Target, a DUF732 domain-containing protein from Mycolicibacterium rhodesiae: MVALVAVTAAGTAHADVDPTSYYDDLRSWGDFQVDASNENYFLSLASIVCNMENAGISGSDIGDYIARRESLTNRQGSRIQLSASIYICTQLHPNLLAPGH

Starting binder, a nanobody (VHH): QVQLQESGGGLVQAGSSLRLACAATGSFVEIFFMGWYRQAPGKQRGMVAIIYRNGRTKYADSVKGRFTISRDNAKNTVYLQMNSLKPEDTATYYCHALIVFESGDRDYARSYWGQGTQVTVSS

Predicted complex (target, then binder):
């Protein structure tokens, strides 16, 4: 059963933001080298993801935008979008409040 | 096609324990997170416990110290050990997962919910 994802509000940048897990998650995909010299760069991409989610833009379109903007592969763009959504954009979990079935 | 299959609910006395299980089956790349939500009559569904793919856990304040979420990655299954149950824990418990798929040259994620399992704690 494919459930409709109701992502209606972007995560807040509050105490639950976890940049360390975000960097580790990016490394785990195998597509990125993340180290102290470029952590701020990747965090700035997460900020773009969160702002676009706040504006109601789909995750697919966000990933494509990141890939094009940064001259990355589409897979890399989608993976940045996914990792940022989980560890930086914490409000994205509107499903945590139950979608009201 | 992905399905979440819950088990382990029931009727118990206050102070008792229960263990819920939720297994994810189907074709997918990875589970981003799995967890448990609950809904009592007249209330909104609320988070109980989540485990993320990196092992980090999150708990509602009302269950900290009593409930423990754990994972068996080989079975794509999460467990909720519920100790020292109280009548206030009475609810339908839902498994929830965010699951990653590969499609062409991209990854994407979708949200899934189980059918729910009833937990009733009598005093």
């Amino acid at each position: 059963m494919v459930a409709l994802v109701a992502v209606t509000a972007a995560g807040t940048a509050h105490a639950d933001v976890d940049p360390t897990s975000y960097y580790d998650d990016l490394r785990s995909w195998g597509d990125f080298q993340v180290d102290a010299s470029n952590e701020n760069y990747f965090l700035s991409l997460a900020s773009i993801v969160c702002n676009m989610e706040n504006a109601g833009i789909s995750g697919s379109d966000i990933g494509d935008y990141i890939a094009r903007r940064e001259s990355l592969t589409n897979r890399q763009g989608s993976r940045i979008q996914l990792s940022a959504s989980i560890y930086i954009c914490t409000q994205l979990h509107p499903n945590l409040l139950a979608p009201g079935h | 096609q992905v399905q979440l299959q819950e088990s382990g609910g029931g009727l118990v006395q206050a102070g008792s324990s229960l263990r819920l299980a939720c297994a994810a089956t189907g074709s997918f790349v990875e589970i981003f997170f799995m967890g448990w939500y609950r809904q009592a009559p007249g209330k909104q569904r609320g988070m109980v416990a989540i485990i993320y793919r990196n092992g980090r856990t999150k708990y509602a304040d009302s269950v900290k110290g009593r409930f423990t979420i754990s994972r068996d990655n080989a079975k794509n299954t999460v467990y909720l050990q519920m100790n020292s149950l109280k009548p206030e824990d009475t609810a339908t418990y839902y498994c929830h997962a965010l699951i990653v798929f590969e499609s062409g040259d991209r990854d994407y994620a979708r949200s899934y919910w189980g059918q729910g399992t009833q937990v009733t704690v009598s005093s």

The site is a largely helical face of the target. Its hydrophobic patch of Trp29, Leu82 and Ile86 meets the nanobody's CDR1, with CDR3 also touching Ile86. CDR2 reaches the target's acidic Asp16, Asp18 and Asp25, while CDR3 runs along Asp64, Asn74, Arg75, Ser78 and Arg79.

All structures and outcomes here are computed, and none has been confirmed by experiment. Residues are numbered sequentially along each chain, not by an antibody scheme. Each mutant is built on and compared with the reference, the best design so far.

## Mutant 1

What happens with F32L in CDR1, K58L in CDR2 and Y108D in CDR3?

Result: Predicted affinity rises, and this mutant becomes the reference. Leu32 packs against target Trp29, Leu82 and Ile86, as phenylalanine did. Leu58 gives up a salt bridge to target Asp16, and Asp108 loses tyrosine's faint touch on target Leu82. The binder shifts, bringing framework Tyr37 and Arg45 against target Leu97 and Pro99. These new contacts may help, but no single substitution can be credited.

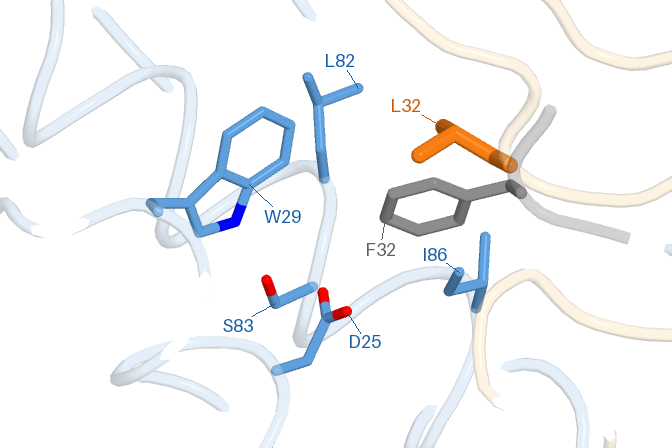
F32L near target Trp29, Leu82 and Ile86, with the old side chain gray, the new one orange and target residues blue. These views use one predicted model apiece and draw its polar contacts as dashes; a bond that most other predictions lack is treated as absent in the text.

## Mutant 2

How do N54Y and R56H in CDR2 fare with A109W in CDR3?

Result: Predicted affinity falls sharply, and no reliable binding pose emerges. In the reference, Asn54 hydrogen-bonds to target Ser21 and rests against Tyr87, while binder Arg56 and Ala109 only graze the target. The larger rings may not fit, though new contacts cannot be assessed.

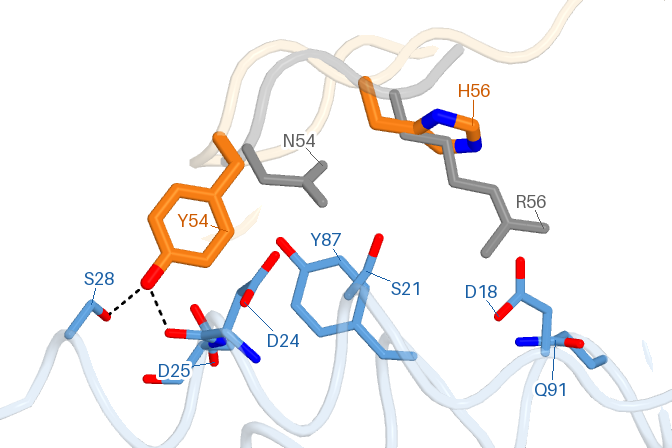
N54Y and R56H near target Asp18, Ser21 and Tyr87.

## Mutant 3

What follows from L32W in CDR1, I50L in CDR2 and R106N in CDR3?

Result: The fall in predicted affinity is large, and the binder's placement is uncertain. Tryptophan may crowd the hydrophobic patch that Leu32 occupied, and neutral asparagine cannot reproduce Arg106's salt bridge to target Asp64. Binder Ile50 only brushed target Leu97. The cause remains unresolved.

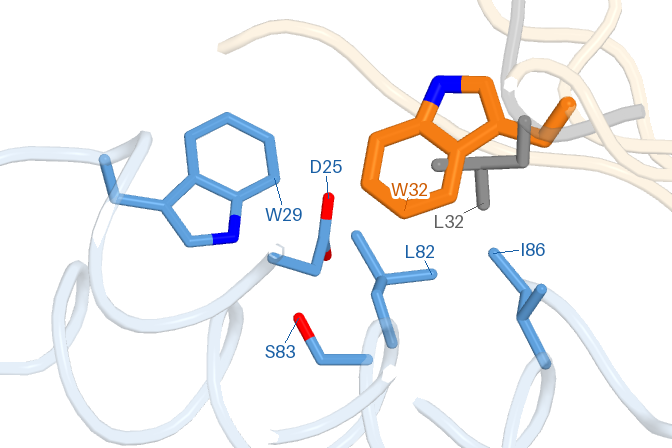
L32W near target Trp29, Leu82 and Ile86.

## Mutant 4

What do L32F in CDR1, with V100A and D108Y in CDR3, do?

Result: Predicted affinity falls. Phe32 covers the same target residues as leucine, and Tyr108 adds only a light touch on target Leu82. Alanine at 100 loses valine's packing against that leucine and merely grazes target Trp29. Reduced hydrophobic contact is a plausible cause, though the substitutions are not separated.

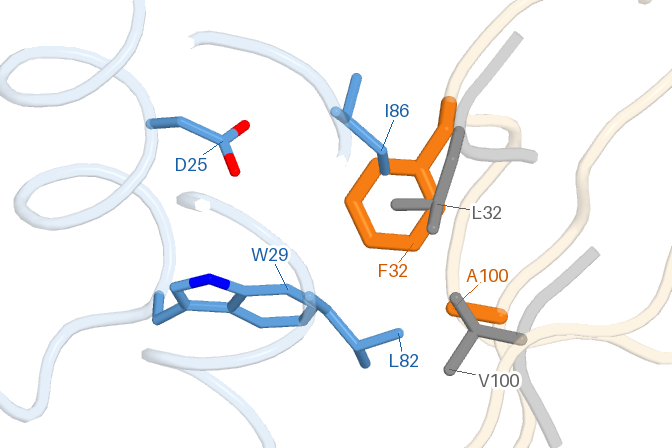
L32F and V100A near target Trp29, Leu82 and Ile86.

## Mutant 5

What is the effect of S111D in CDR3?

Result: This mutant's predicted affinity falls. Ser111 lightly touches target His101, whereas aspartate finds no lasting partner in this pose. So small a contact change does not readily explain the decline.

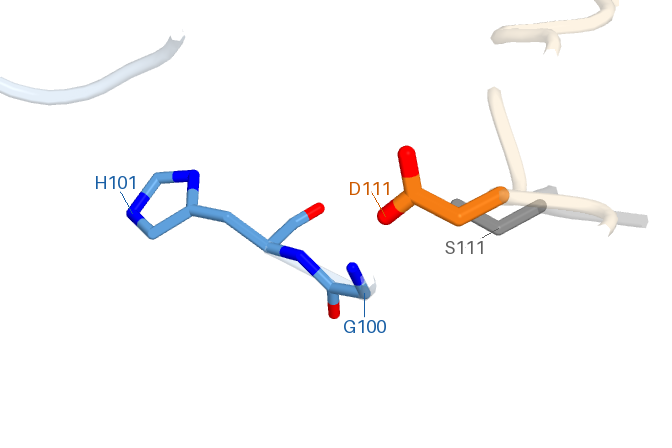
S111D near target Gly100 and His101.

## Mutant 6

How does the binder respond to R53K and R56K in CDR2, plus A109L in CDR3?

Result: Predicted affinity falls steeply. Lys53 keeps the salt bridge to target Asp25 but loses arginine's hydrogen bond to Ser28 and packing against Trp29. Binder Lys56 engages target Asp18 and Ser21, and Leu109 packs against target Leu82, all previously just grazed. As the pose shifts, binder Leu32 also leaves target Trp29. Uncovering that ring may outweigh the gains.

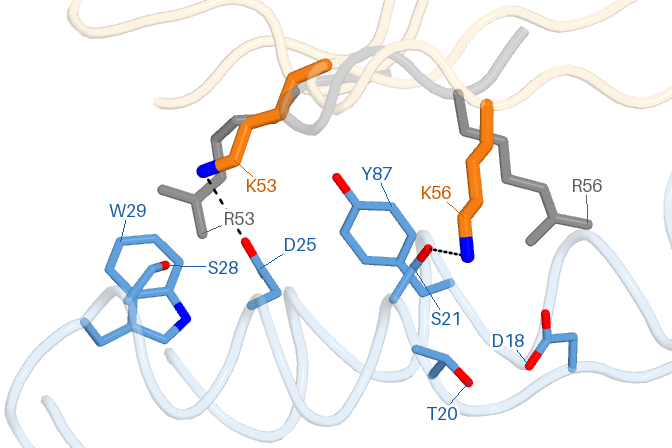
R53K and R56K near target Asp18, Ser21, Asp25, Ser28 and Trp29.

## Mutant 7

What comes of Y52F and R53P in CDR2, together with R106S in CDR3?

Result: Predicted affinity falls a long way, with no dependable pose. Tyr52 had packed against target Ile86 and Tyr87, and its replacement lacks only the hydroxyl. The other substitutions remove the arginines paired with target Asp25 and Asp64, and proline also restricts the backbone. Any of these could contribute.

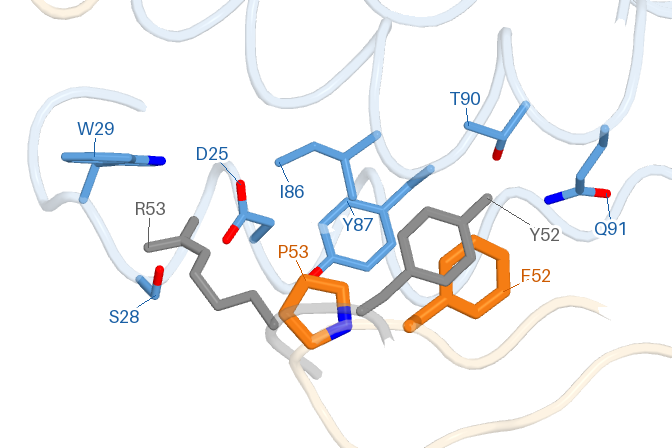
Y52F and R53P near target Asp25, Trp29, Ile86 and Tyr87.

## Mutant 8

What happens with L32V in CDR1, and G104M and D107N in CDR3?

Result: There is a large fall in predicted affinity, and the pose moves. The shorter Val32 retains target Ile86 but loses Trp29 and Leu82. Binder Met104 preserves glycine's backbone hydrogen bond to target Arg75. Binder Asn107 makes hydrogen bonds to target Arg75 and Arg79 where aspartate made salt bridges. Poorer packing and lost charge pairing may both matter.

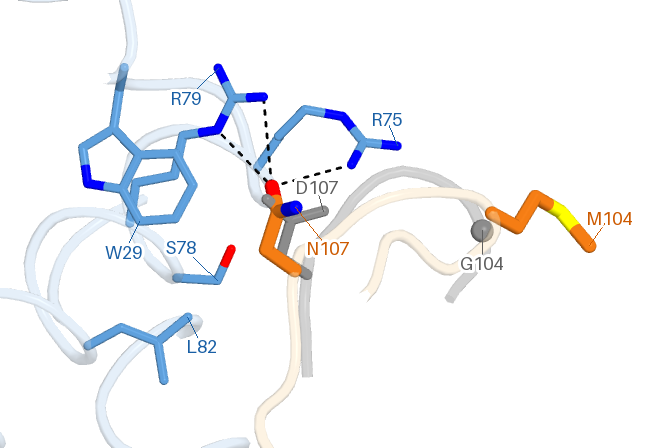
D107N and G104M near target Arg75, Ser78 and Arg79.

## Mutant 9

What does Y52V in CDR2 do?

Result: Predicted affinity falls markedly. Tyrosine spans target Ile86 and Tyr87, while valine reaches only Tyr87. In this pose, the smaller side chain probably leaves hydrophobic surface uncovered without finding a replacement contact.

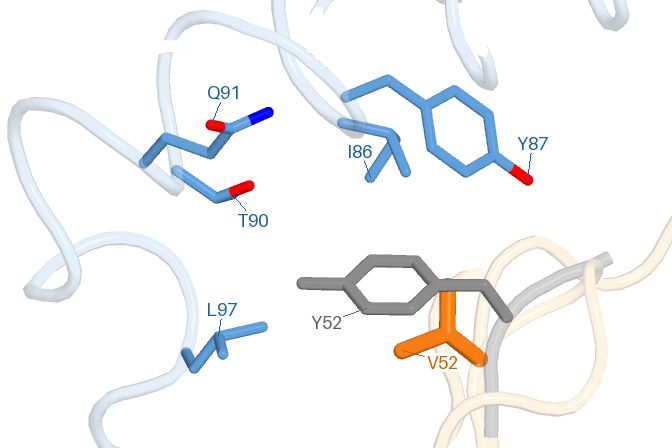
Y52V near target Ile86, Tyr87 and Thr90.

## Mutant 10

How do G104L, R106Y and D107N, all in CDR3, fare together?

Result: Predicted affinity falls as the binder repositions. Leu104 loses glycine's backbone bond to target Arg75. Tyr106 lies against target Trp29 and Leu82, away from arginine's partners Asp64 and Asn74. Binder Asn107 still bonds to target Ser78, but the salt bridges to Arg75 and Arg79 disappear. The new packing apparently does not repay the lost polar network.

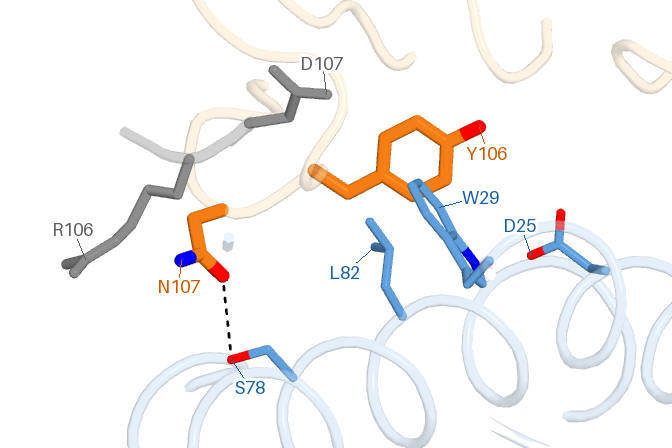
R106Y and D107N near target Trp29, Ser78 and Leu82, with the old binder laid onto the new pose.

## Mutant 11

What follows from E30R in CDR1?

Result: Predicted affinity rises, making this the new reference. Glu30 had no stable contact. Arginine hydrogen-bonds to target Ser28, including its backbone, and packs against Trp29. Its long chain and positive tip probably suit this aromatic spot near target Asp25. In the shifted pose, binder Leu32 and Arg53 leave that tryptophan, and Arg53 loses its salt bridge to target Asp25.

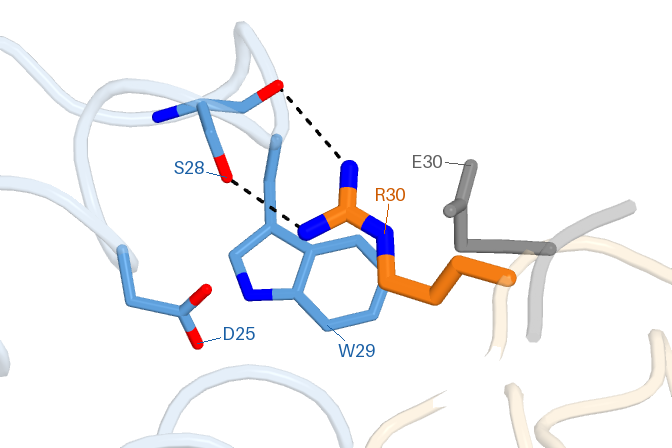
E30R near target Asp25, Ser28 and Trp29.

## Mutant 12

What is the effect of R53S in CDR2?

Result: Predicted affinity falls. Arg53 now only skims target Asp25 and Tyr87, and serine gains a hydrogen bond to that tyrosine. Elsewhere, binder Leu58 loses contact with target Ala13. The contacts give no clear explanation, though a positive charge near the target's aspartates may still help.

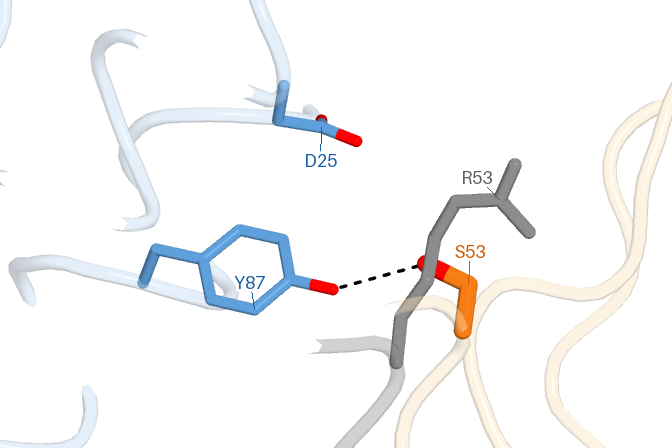
R53S near target Asp25 and Tyr87.

## Mutant 13

How does the binder respond to D105S in CDR3?

Result: Predicted affinity is essentially unchanged, and the reference stays. Serine loses aspartate's packing against target Asn74 but keeps the hydrogen bond to it and the backbone bond to Arg75. This suggests that the position does not need a negative charge.

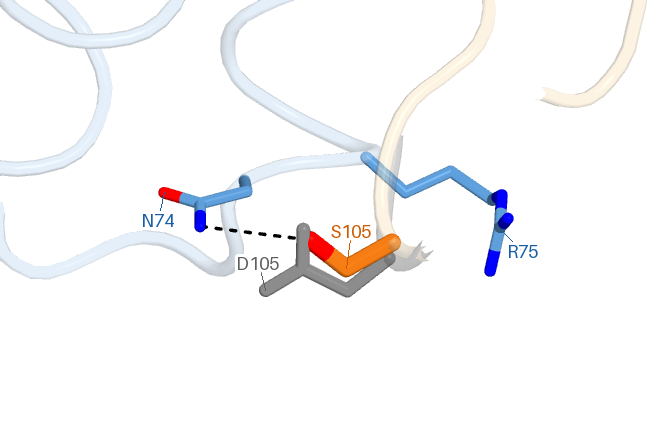
D105S near target Asn74 and Arg75.

## Mutant 14

What does T57I in CDR2 do?

Result: Predicted affinity holds about level, and the substitution is not kept. Neither threonine nor isoleucine makes a lasting contact with the target, so the added hydrophobicity seems to go unused.

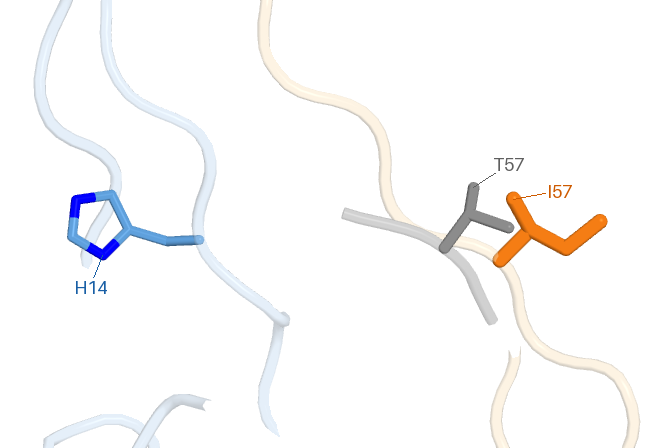
T57I near target His14.

## Mutant 15

What comes of Y52V and L58K in CDR2, combined with S111D in CDR3?

Result: Predicted affinity rises, and this mutant takes over as the reference. In a shifted pose, Val52 packs against target Tyr87 and Leu92, where tyrosine had Ile86. Binder Lys58 trades leucine's contact with target Ala13 for the original salt bridge to Asp16. Binder Asp111 rests against target Pro94 and Asn95 and bonds to the latter's backbone, where serine only grazed Leu96 and His101. Binder Phe33 also gains target Leu92.

Y52V and S111D each lowered predicted affinity alone, before Arg30 was present. Their value appears to depend on the surrounding sequence and pose.

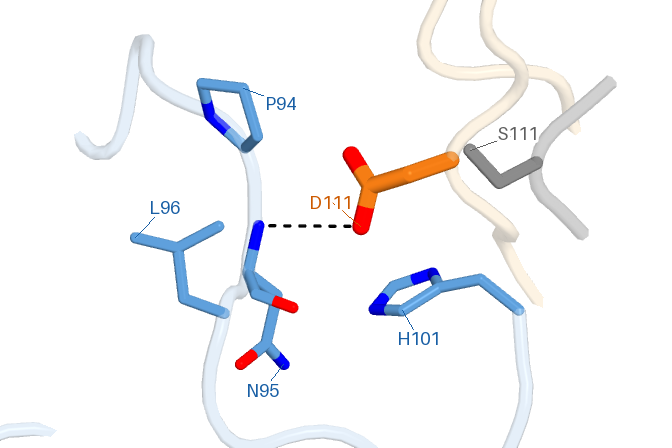
S111D near target Pro94, Asn95 and Leu96.

## Mutant 16

What happens with L32F in CDR1, V52F in CDR2 and D108Y in CDR3?

Result: Predicted affinity falls heavily. Phe32 adds target Trp29 and Leu82 to leucine's Ile86 contact, but binder Phe52 moves to Ile86, leaving target Tyr87 and Leu92. Binder Tyr108 has no stable partner. As the pose changes, binder Phe33 loses target Leu92, and binder Asn54 loses contacts with target Asp18 and Ser21. The added bulk may disrupt the fit along CDR2.

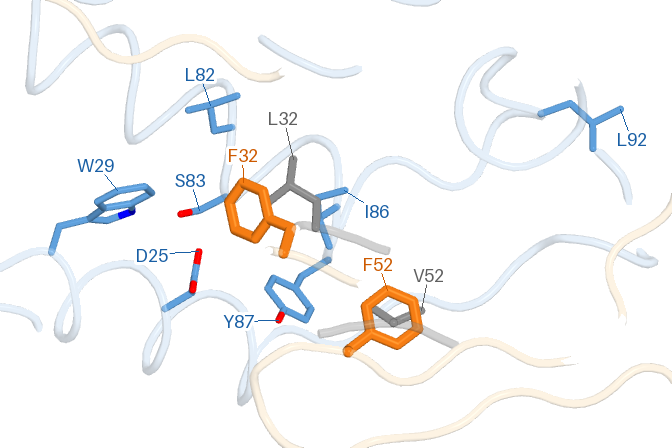
L32F and V52F near target Trp29, Ile86, Tyr87 and Leu92.

## Mutant 17

How does R106Q in CDR3 fare?

Result: Predicted affinity falls. Glutamine hydrogen-bonds to target Ser60 and Asp64 and packs against Asn74 and Ser78, but arginine's salt bridge to Asp64 is gone. The binder also moves, taking its Phe33 and Val52 off target Leu92. Neutral hydrogen bonds seem an incomplete replacement for the charge pair.

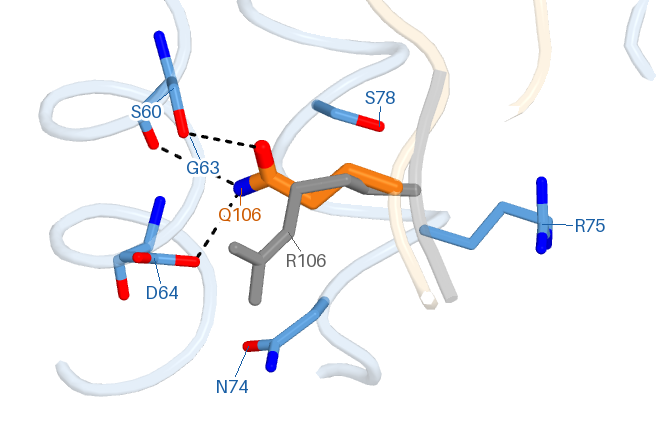
R106Q near target Ser60, Asp64, Asn74 and Ser78.

## Mutant 18

What follows from F33G in CDR1, with L98I and D105G in CDR3?

Result: Predicted affinity falls, and the pose shifts. Gly33 loses phenylalanine's packing against target Ile86, Leu92 and His93. Binder Ile98 meets target Leu96 and Leu97, where leucine grazed Ile86. Binder Gly105 keeps the backbone bond to target Arg75 but loses Asn74. Removing the ring is a plausible cause, although it is not tested alone.

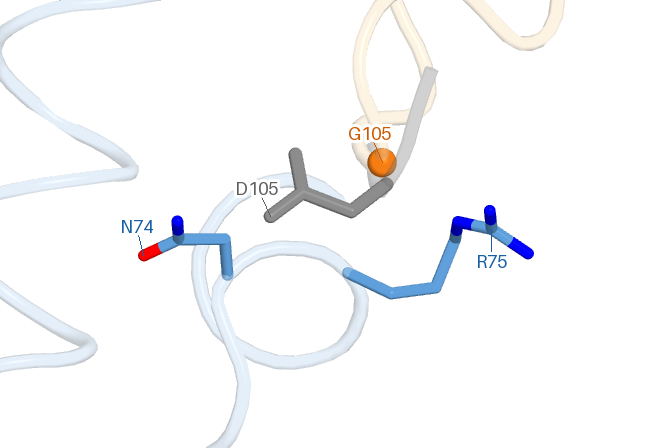
D105G near target Asn74 and Arg75.

## What this target wants

The best design is mutant 15: QVQLQESGGGLVQAGSSLRLACAATGSFVRILFMGWYRQAPGKQRGMVAIIVRNGRTKYADSVKGRFTISRDNAKNTVYLQMNSLKPEDTATYYCHALIVFESGDRDDARDYWGQGTQVTVSS

It carries E30R, F32L, Y52V, Y108D and S111D, with Lys58 restored. Its modelled interface is confident, and its predicted affinity is far above that of the starting nanobody.

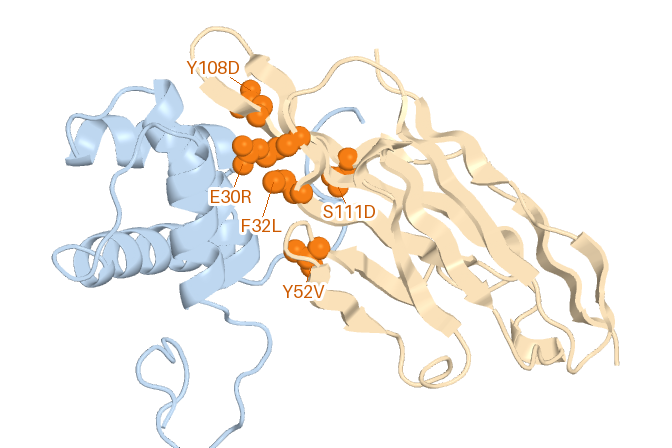
The final complex, with the target pale blue, the binder pale orange and side chains that differ from the start as orange spheres.

The predictions favor a hydrophobic center: binder Leu32, Phe33, Ile50, Val52 and Val100 cover target Leu82, Ile86, Tyr87 and Leu92. Valine at 52 is favored only in combination, alongside Arg30, Lys58 and Asp111, the last of which meets target Pro94 and Asn95.

Around that center, they favor complementary charges. Binder Arg30, the only substitution to raise predicted affinity alone, ends up against target Trp29, bonded to Ser28 and paired with Asp25. Binder Arg56 and Lys58 face target Asp18 and Asp16, with binder Asn54 bonding to target Asp18 and Ser21. In CDR3, Arg106 pairs with target Asp64, while acidic Glu102 and Asp107 meet target Arg75, and Asp107 also reaches target Arg79. Binder position 105 tolerates serine, and 57 tolerates isoleucine.

The predictions argue against replacing binder Arg53 or Arg106. On less direct evidence from combined substitutions, they also disfavor neutralizing Asp107, shrinking Phe33 or Val100, and putting aromatic rings at binder positions 32 and 108.